The starting design was a nanobody modelled against a DUF3426 domain-containing protein from Meiothermus, sitting on it through CDR1, CDR2 and part of the framework.

Target sequence: MRLGALILGIFFWLGLGQAQGVVYKLRVTEWSCTPSAGVMIARGTVVNQSGQTLHNVRVNLRVVDKVVTTVNGVPNRRVYGTNSAPIAERSLANGASSRFEVRVRPAQLQGTQCQLWFRSPDIVQIPTRVPGQ

Starting nanobody: QVQLVESGGGLVQAGGSLRLSCAASGFTSDIIFVAWFRRAPGKEREFVAAIEWNDGSTFYTDSVKGRFTISRDHAKNTVSLQMNSLRPEDTAVYYCATLRAGSVTPYWGQGTRVTVSA

The two are predicted to dock like this:
Amino acid sequence: MRLGALILGIFFWLGLGQAQGVVYKLRVTEWSCTPSAGVMIARGTVVNQSGQTLHNVRVNLRVVDKVVTTVNGVPNRRVYGTNSAPIAERSLANGASSRFEVRVRPAQLQGTQCQLWFRSPDIVQIPTRVPGQ
Amino acid sequence: QVQLVESGGGLVQAGGSLRLSCAASGFTSDIIFVAWFRRAPGKEREFVAAIEWNDGSTFYTDSVKGRFTISRDHAKNTVSLQMNSLRPEDTAVYYCATLRAGSVTPYWGQGTRVTVSA
């Protein structure tokens, strides 16, 4: 019995699959978050796959602890700074991409990581796939 | 604002199981952790379990490790606590709570009662 057919069936099911369970309206295709002169700068590209034009989308950045800590036994991730900025395209058609850049001067740079999320006036949290998140 | 509604509490015999659910509605974009706390009669509220919203990392107090499992469902904006091998000392009101970016105080649900009889 050839194992390859079962493996291909598994990949097909998982690759197209119900296994993920979330329909993302936005997809970040690439991004980075790098320090420069005391500022964390997040930049990248986002694609609209929602099926409709999205207007006035904003990227939001928060700089948080890279390693979860505990406070009295409770897990914690401190926030060292947040900011938001509009994405480059004011109107983002379905299937189109836009650049984004957002900066924050956090209270601390060492031991931190960046987290992103996206909103519009109509959608406070746009379901978004962000690599590494 | 985020609103939290717990469900799934009840009466169960020792050794049994219950599954608690916490439905989050409203704005969830700045949630870092969703957690369960409990308050037994005459005691302070204590941490039980937490899940990090973005990467799914889980955290448990020692007394529940191996018996309780916290999980999330992004599509339904829910967090569940599967409680197995229940003991009378697990009797408490269980609260769902969020830790959010930019906030020092958790948002609390109203709680759901769990009673474990001998």
């Amino acid at each position: 019995m050839r194992l390859g057919a079962l493996i291909l069936g598994i990949f097909f099911w998982l690759g197209l699959g119900q296994a993920q369970g979330v329909v993302y309206k936005l997809r970040v295709t690439e991004w980075s978050c790098t320090p420069s002169a005391g500022v964390m700068i997040a930049r990248g590209t986002v694609v609209n796959q929602s099926g409709q034009t999205l207007h006035n989308v904003r990227v939001n950045l928060r700089v948080v602890d890279k390693v979860v800590t505990t406070v009295n036994g409770v897990p914690n991730r401190r926030v060292y700074g947040t900011n938001s900025a509009p994405i480059a395209e004011r109107s983002l058609a379905n299937g189109a991409s836009s650049r984004f850049e957002v900066r924050v001067r956090p209270a601390q740079l060492q031991g931190t990581q960046c987290q992103l999320w996206f909103r519009s006036p109509d959608i406070v949290q746009i379901p978004t796939r962000v690599p590494g998140q | 604002q985020v609103q939290l509604v717990e469900s799934g509490g009840g009466l169960v015999q020792a050794g049994g199981s219950l599954r608690l659910s916490c439905a989050a509605s409203g704005f969830t974009s700045d949630i870092i952790f969703v957690a369960w706390f409990r308050r037994a009669p005459g005691k302070e509220r204590e941490f039980v379990a937490a899940i990090e919203w973005n990467d799914g990392s889980t955290f448990y107090t020692d007394s529940v490790k191996g018996r309780f499992t916290i999980s999330r469902d992004h599509a339904k904006n829910t967090v569940s606590l599967q409680m197995n091998s229940l003991r009378p000392e697990d009797t408490a009101v269980y609260y769902c709570a969020t830790l959010r970016a930019g906030s020092v105080t958790p948002y609390w649900g109203q709680g759901t009662r769990v009673t474990v009889s001998a």

All structures and outcomes here were predicted computationally and have not been tested experimentally. Numbering runs sequentially along each chain.

The binder's Phe33, Phe37, Phe47, Ala50 and Phe59 gathered around a hydrophobic patch formed by target Val68, Val74 and Pro75. Beside it, target Arg77 lay against binder Ile32 and formed a salt bridge with Glu52, while binder residues 27 to 29 reached target Arg62, Trp117, Val124 and Gln125. Each round began from the best design so far, the parent sequence.

## Round 1: position 33

Asparagine in place of Phe33 was predicted to impair binding severely. The ring had covered target Val68, Pro75 and Asn76, and without it the nanobody could not be placed reliably. A small amide was probably a poor match for this largely nonpolar surface.

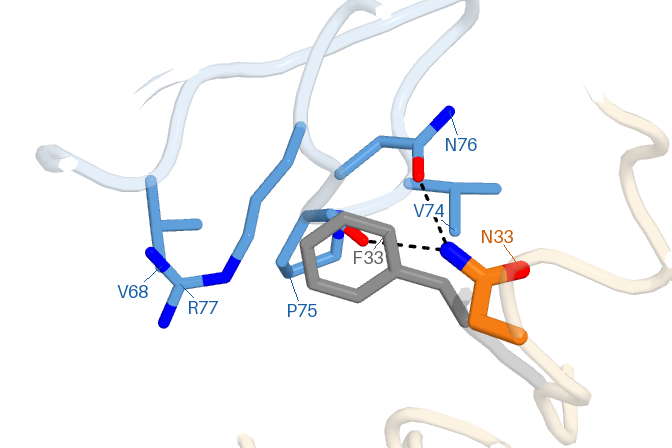
Asparagine (orange) in place of Phe33 (gray), with target Val68 and Val74 to Arg77 in blue. These views use one predicted model apiece and draw its polar contacts as dashes; some don't hold up in repeat predictions, and the text doesn't count them.

## Round 2: position 52

With aspartate in place of Glu52, the modelled interface improved, and this became the parent sequence. The shorter acid kept the salt bridge to target Arg77 but no longer lay against it. Binder Asn54, Arg72 and Leu99 gained contacts with target Gln115, Gln133 and Val71, respectively, suggesting a closer fit, although binder Phe47 and Phe59 lost some packing.

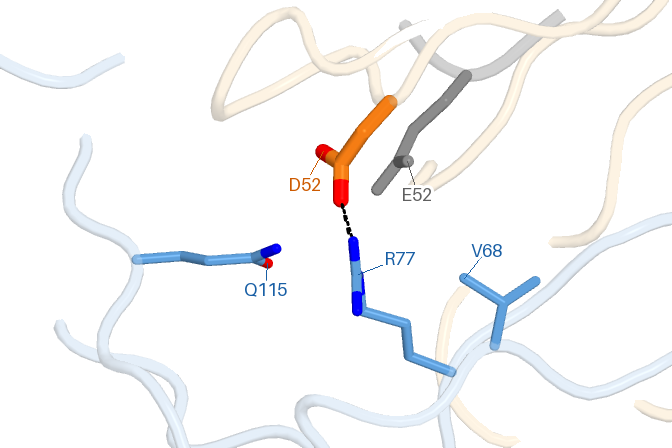
Aspartate in place of Glu52, with target Val68, Arg77 and Gln115.

## Round 3: position 33

Serine in place of Phe33 made predicted binding far weaker. No dependable pose remained once the ring's contacts with target Val68, Pro75, Asn76 and Arg77 were removed. Like asparagine, serine presumably offered too little hydrophobic surface.

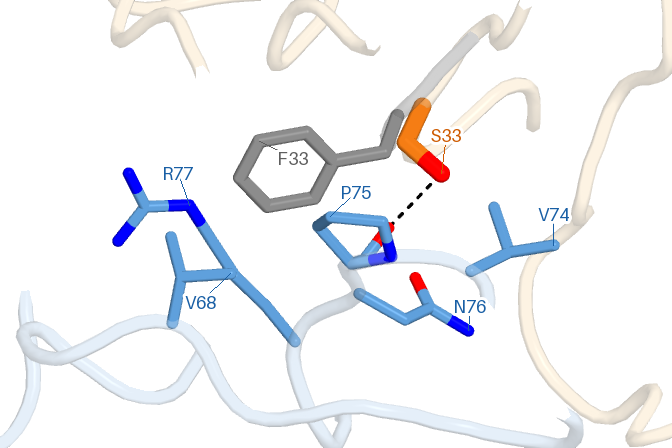
Serine in place of Phe33, with target Val68 and Val74 to Arg77.

## Round 4: positions 59 and 99

Histidine in place of Phe59, together with aspartate in place of Leu99, was predicted to impair binding. Histidine still touched target Val68 and added Pro75, but aspartate lost leucine's contacts with target Val71, Val74 and Asn76, and the pose shifted. A charge facing valines was a plausible cause, though neither mutation was tested alone.

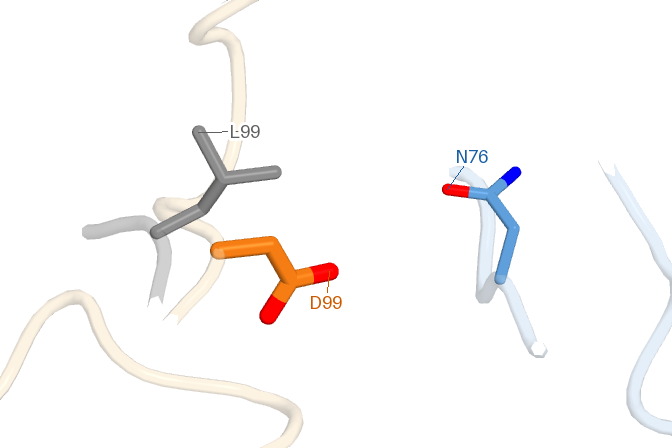
Aspartate in place of Leu99 near target Asn76, with the old binder overlaid on the new pose.

## Round 5: positions 29 and 55

Lysine in place of Ser29 and glutamine in place of Asp55 left predicted binding about the same, so neither was kept. Lysine retained the backbone hydrogen bond to target Arg62 and the contact with Trp117. Glutamine exchanged a salt bridge with target Arg77 for a hydrogen bond to Gln113 and packing against Gln115 and Gln133, perhaps an even trade.

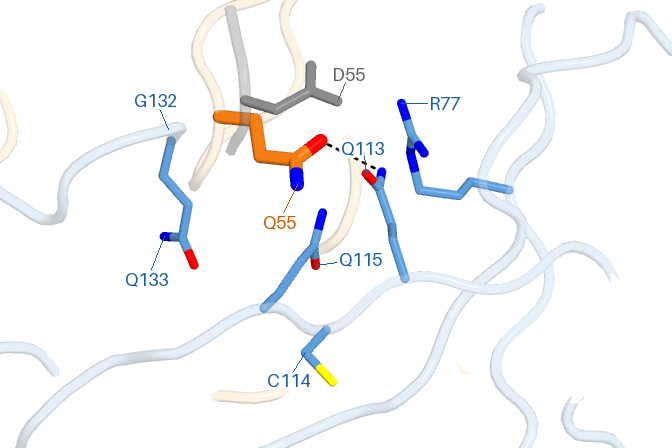
Glutamine in place of Asp55, with target Arg77, Gln113, Gln115 and Gln133.

## Round 6: position 54

With aspartate in place of Asn54, the modelled interface deteriorated sharply. A hydrogen bond to target Gln115 gave way to a salt bridge with Arg62, and binder Arg72 lost its bond to the backbone of target Gln133. The new ion pair may not have repaid the cost of stripping water from a carboxylate.

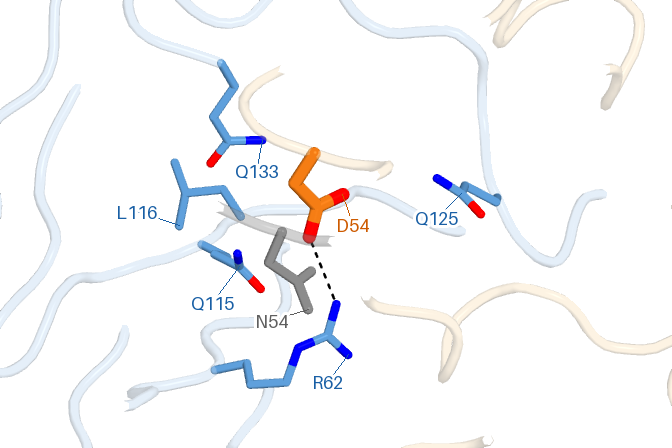
Aspartate in place of Asn54, with target Arg62, Gln115 and Gln133.

## Round 7: position 59

Tyrosine in place of Phe59 made little difference to predicted binding and was set aside. Either ring rested on target Val68, and the added hydroxyl found no partner on the target.

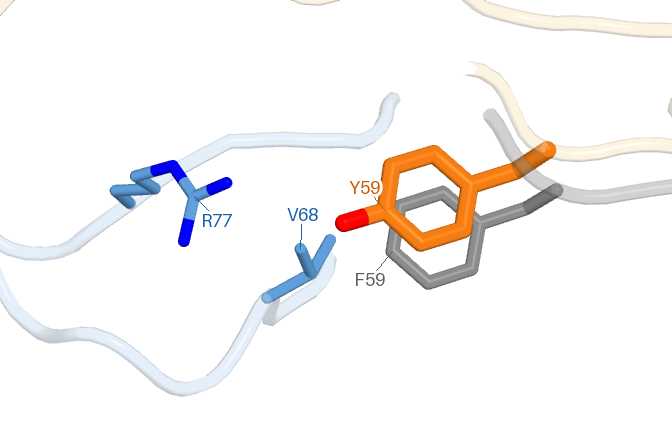
Tyrosine in place of Phe59, with target Val68 and Arg77.

## Round 8: position 32

Asparagine in place of Ile32 left predicted binding essentially unchanged, and the parent sequence stood. The amide stayed against target Arg77, bonded to its backbone and reached Asn76. Losses elsewhere, including the hydrogen bond from binder Asn54 to target Gln115, may have offset these gains.

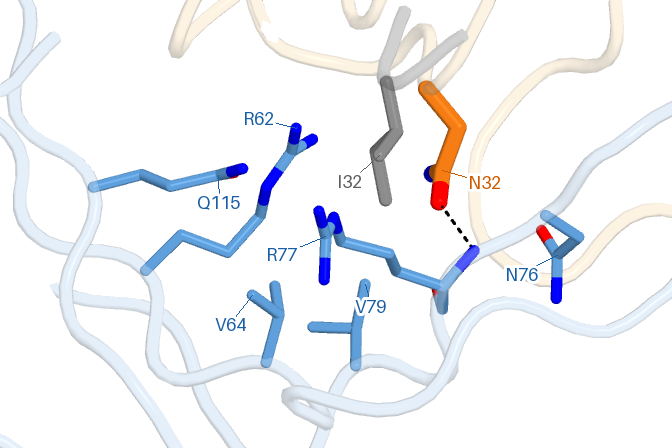
Asparagine in place of Ile32, with target Arg62, Asn76 and Arg77.

## Round 9: position 29

Threonine in place of Ser29 was predicted to be roughly neutral and was not retained. Contacts with target Arg62 and Trp117 persisted, while packing replaced the backbone hydrogen bond to Gln125. Because the Arg62 bond involved backbone, the side chain probably mattered little.

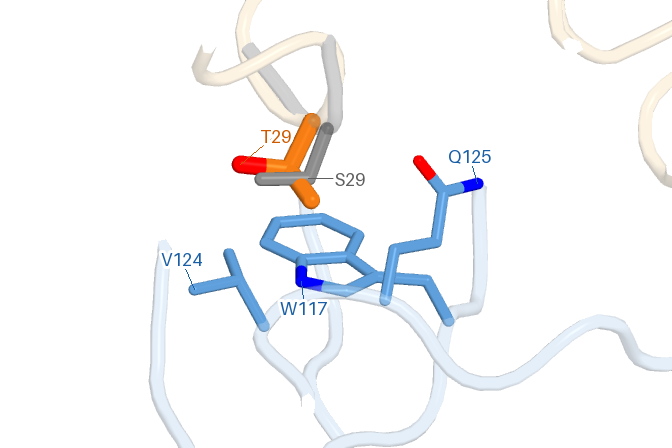
Threonine in place of Ser29, with target Trp117, Val124 and Gln125.

## Round 10: position 50

Phenylalanine in place of Ala50 gave much weaker predicted binding. Alanine's methyl group had sat directly against target Pro75, and the variant found no convincing pose. Most likely there was no room for a ring.

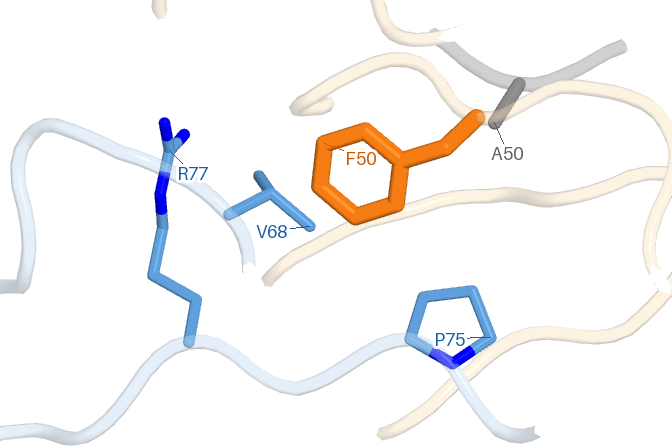
Phenylalanine in place of Ala50, with target Val68, Pro75 and Arg77.

## Round 11: position 32

With leucine in place of Ile32, predicted binding held steady, and isoleucine stayed. Leucine lay against target Arg77 and also reached Arg62, so either isomer seemed to suit the aliphatic part of an arginine.

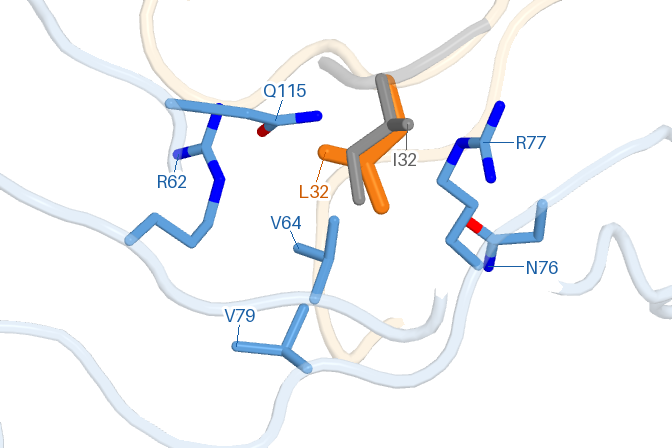
Leucine in place of Ile32, with target Arg62, Val64 and Arg77.

## Round 12: position 50

Valine in place of Ala50 was predicted to impair binding greatly. Even this modest enlargement left the nanobody without a reliable placement, suggesting that the space against target Pro75 accommodated little more than a methyl group.

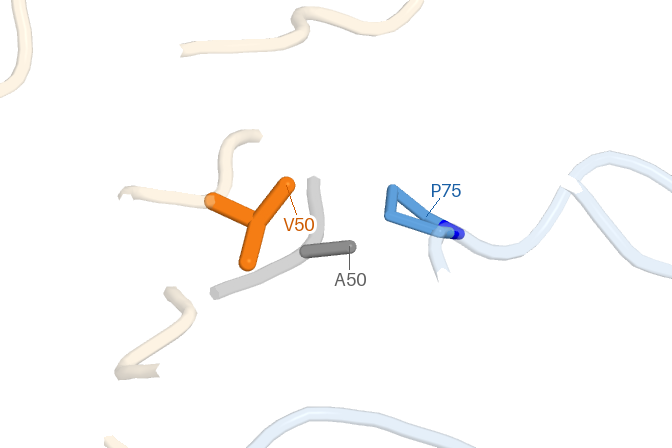
Valine in place of Ala50, with target Pro75.

## Round 13: positions 29 and 52

Tryptophan in place of both Ser29 and Asp52 made predicted binding far weaker. No trustworthy pose emerged. Replacing the acid that paired with target Arg77 by a bulky ring seemed the likelier cause, but crowding near target Trp117 from the other mutation could not be excluded.

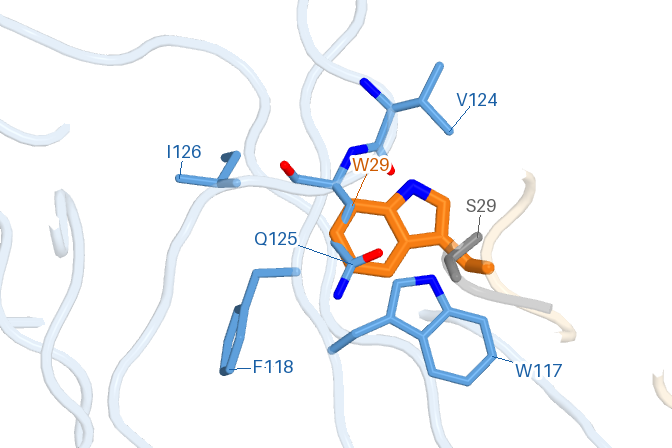
Tryptophan in place of Ser29, overlaid on the earlier pose, with target Trp117, Val124 and Gln125.

## Round 14: positions 29 and 104

Phenylalanine in place of Ser29 and threonine in place of Val104 left the modelled interface about as good as before, and neither was adopted. Phenylalanine kept the backbone bond to target Arg62 and lay against Trp117 and Gln125. Threonine, similar in shape to valine, preserved the contact with target Val71 and the backbone bond to Asn72.

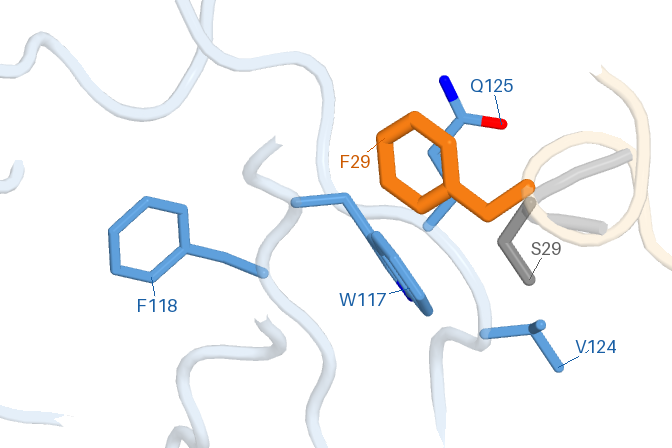
Phenylalanine in place of Ser29, with target Trp117, Val124 and Gln125.

## Round 15: position 33

With tryptophan in place of Phe33, the modelled interface deteriorated badly. The indole still touched target Val68, Pro75 and Arg77 but lost Asn76; the pose moved, and binder Asn54, Arg72 and Leu99 lost contacts. The site apparently selected for size and shape as well as hydrophobicity.

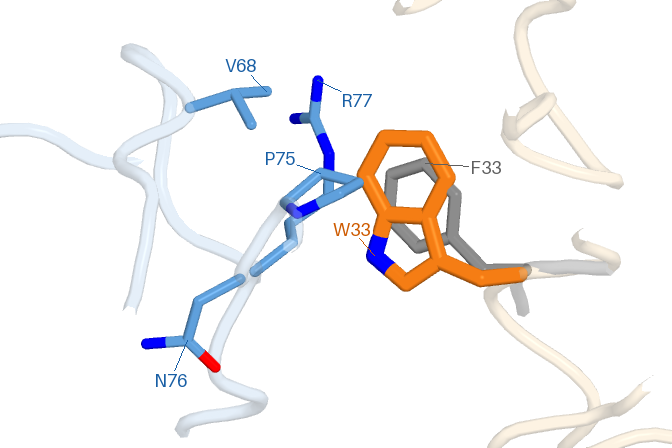
Tryptophan in place of Phe33 near target Val68 and Pro75 to Arg77, with the old binder overlaid on the new pose.

## Round 16: positions 32 and 59

Tyrosine in place of Ile32, with leucine in place of Phe59, was predicted to improve binding, and both entered the parent sequence. Tyrosine added a hydrogen bond to the backbone of target Arg77, while leucine reached target Thr69 as well as Val68. Binder Asp55 bonded to target Gln113 and took over from binder Asn54 in bonding to Gln115. Neither mutation could be credited alone.

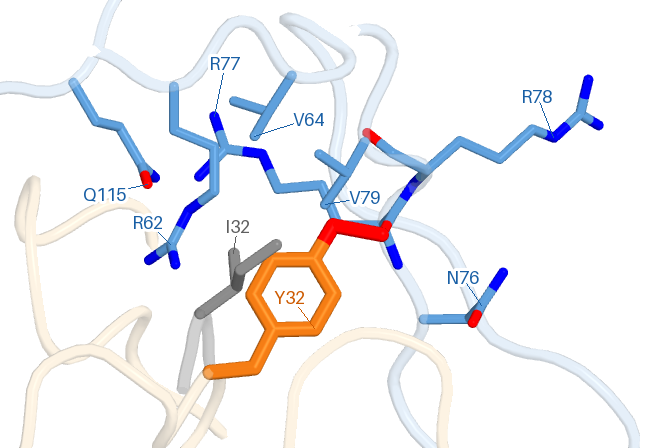
Tyrosine in place of Ile32, with target Arg62, Asn76, Arg77 and Val79.

## Round 17: position 54

Isoleucine in place of Asn54 gave stronger predicted binding and was carried forward. Both residues lay against target Gln115 and made a backbone hydrogen bond to Gln133, so the local contacts did not explain the gain. With binder Asp55 now bonding to target Gln115, a nonpolar side chain may have been easier to bury here.

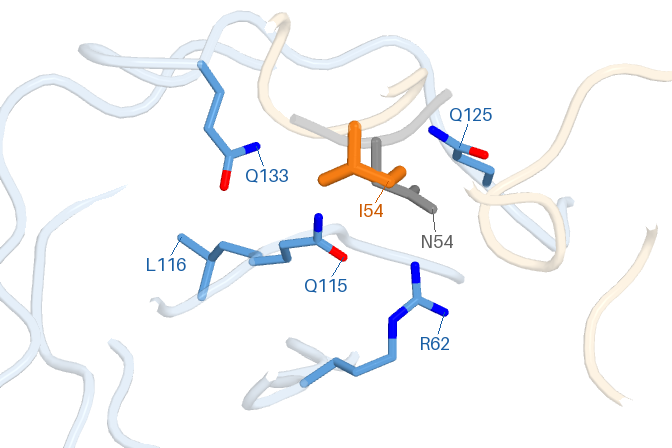
Isoleucine in place of Asn54, with target Arg62, Gln115 and Gln133.

## Round 18: positions 32 and 98

With isoleucine in place of Tyr32 and methionine in place of Thr98, the modelled interface improved, and both were kept. Tyrosine had by then settled against target Arg62, Asn76 and Val79; isoleucine returned to Arg77, and binder Ile31 gained a backbone bond to target Arg62. Threonine had only grazed target Val74 and methionine made no consistent contact, leaving the source of the gain unclear.

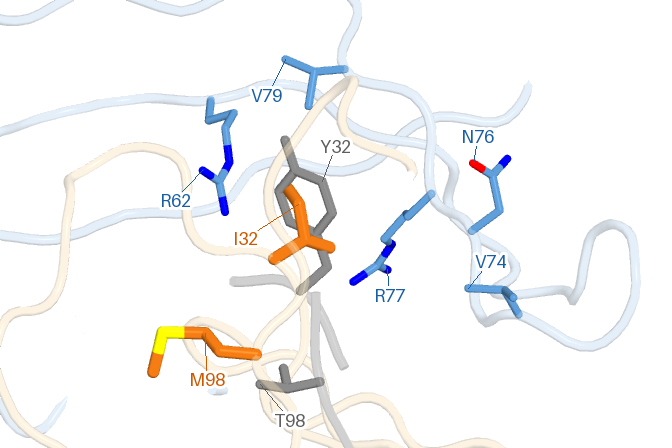
Isoleucine in place of Tyr32 and methionine in place of Thr98, with target Arg62, Val74, Asn76, Arg77 and Val79.

## What the predictions favored

The best design overall: QVQLVESGGGLVQAGGSLRLSCAASGFTSDIIFVAWFRRAPGKEREFVAAIDWIDGSTLYTDSVKGRFTISRDHAKNTVSLQMNSLRPEDTAVYYCAMLRAGSVTPYWGQGTRVTVSA

It differed from the start by Asp52, Ile54, Leu59 and Met98. Its interface was modelled with confidence, and its predicted binding was far stronger.

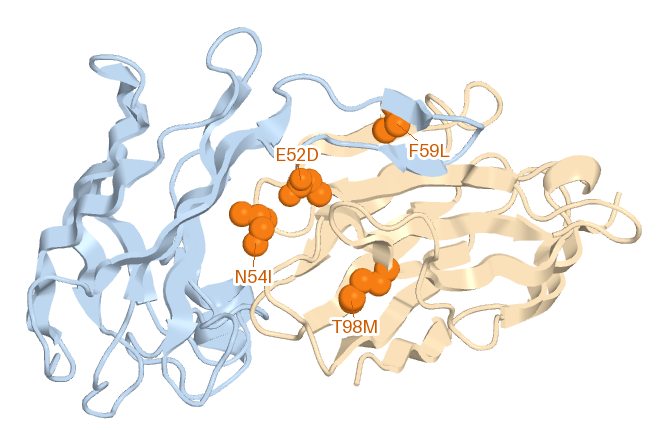
The final complex, with the target pale blue, the binder pale orange and side chains differing from the start as orange spheres.

The predictions favored a closely fitted hydrophobic surface over target Val68, Val74 and Pro75, built on binder Phe33 and a small Ala50 and flanked by Leu59 and Leu99. Next to it they favored a short acid at binder position 52, which joined Asp55 in pairing with target Arg77, and a nonpolar Ile54 against target Gln115 and Trp117. Binder positions 29 and 32 tolerated varied side chains.

They argued against small polar residues or tryptophan at binder position 33, added bulk at 50 and aspartate at 54. Tryptophan at 52 and aspartate at 99 also looked unfavorable, though each appeared only alongside another mutation.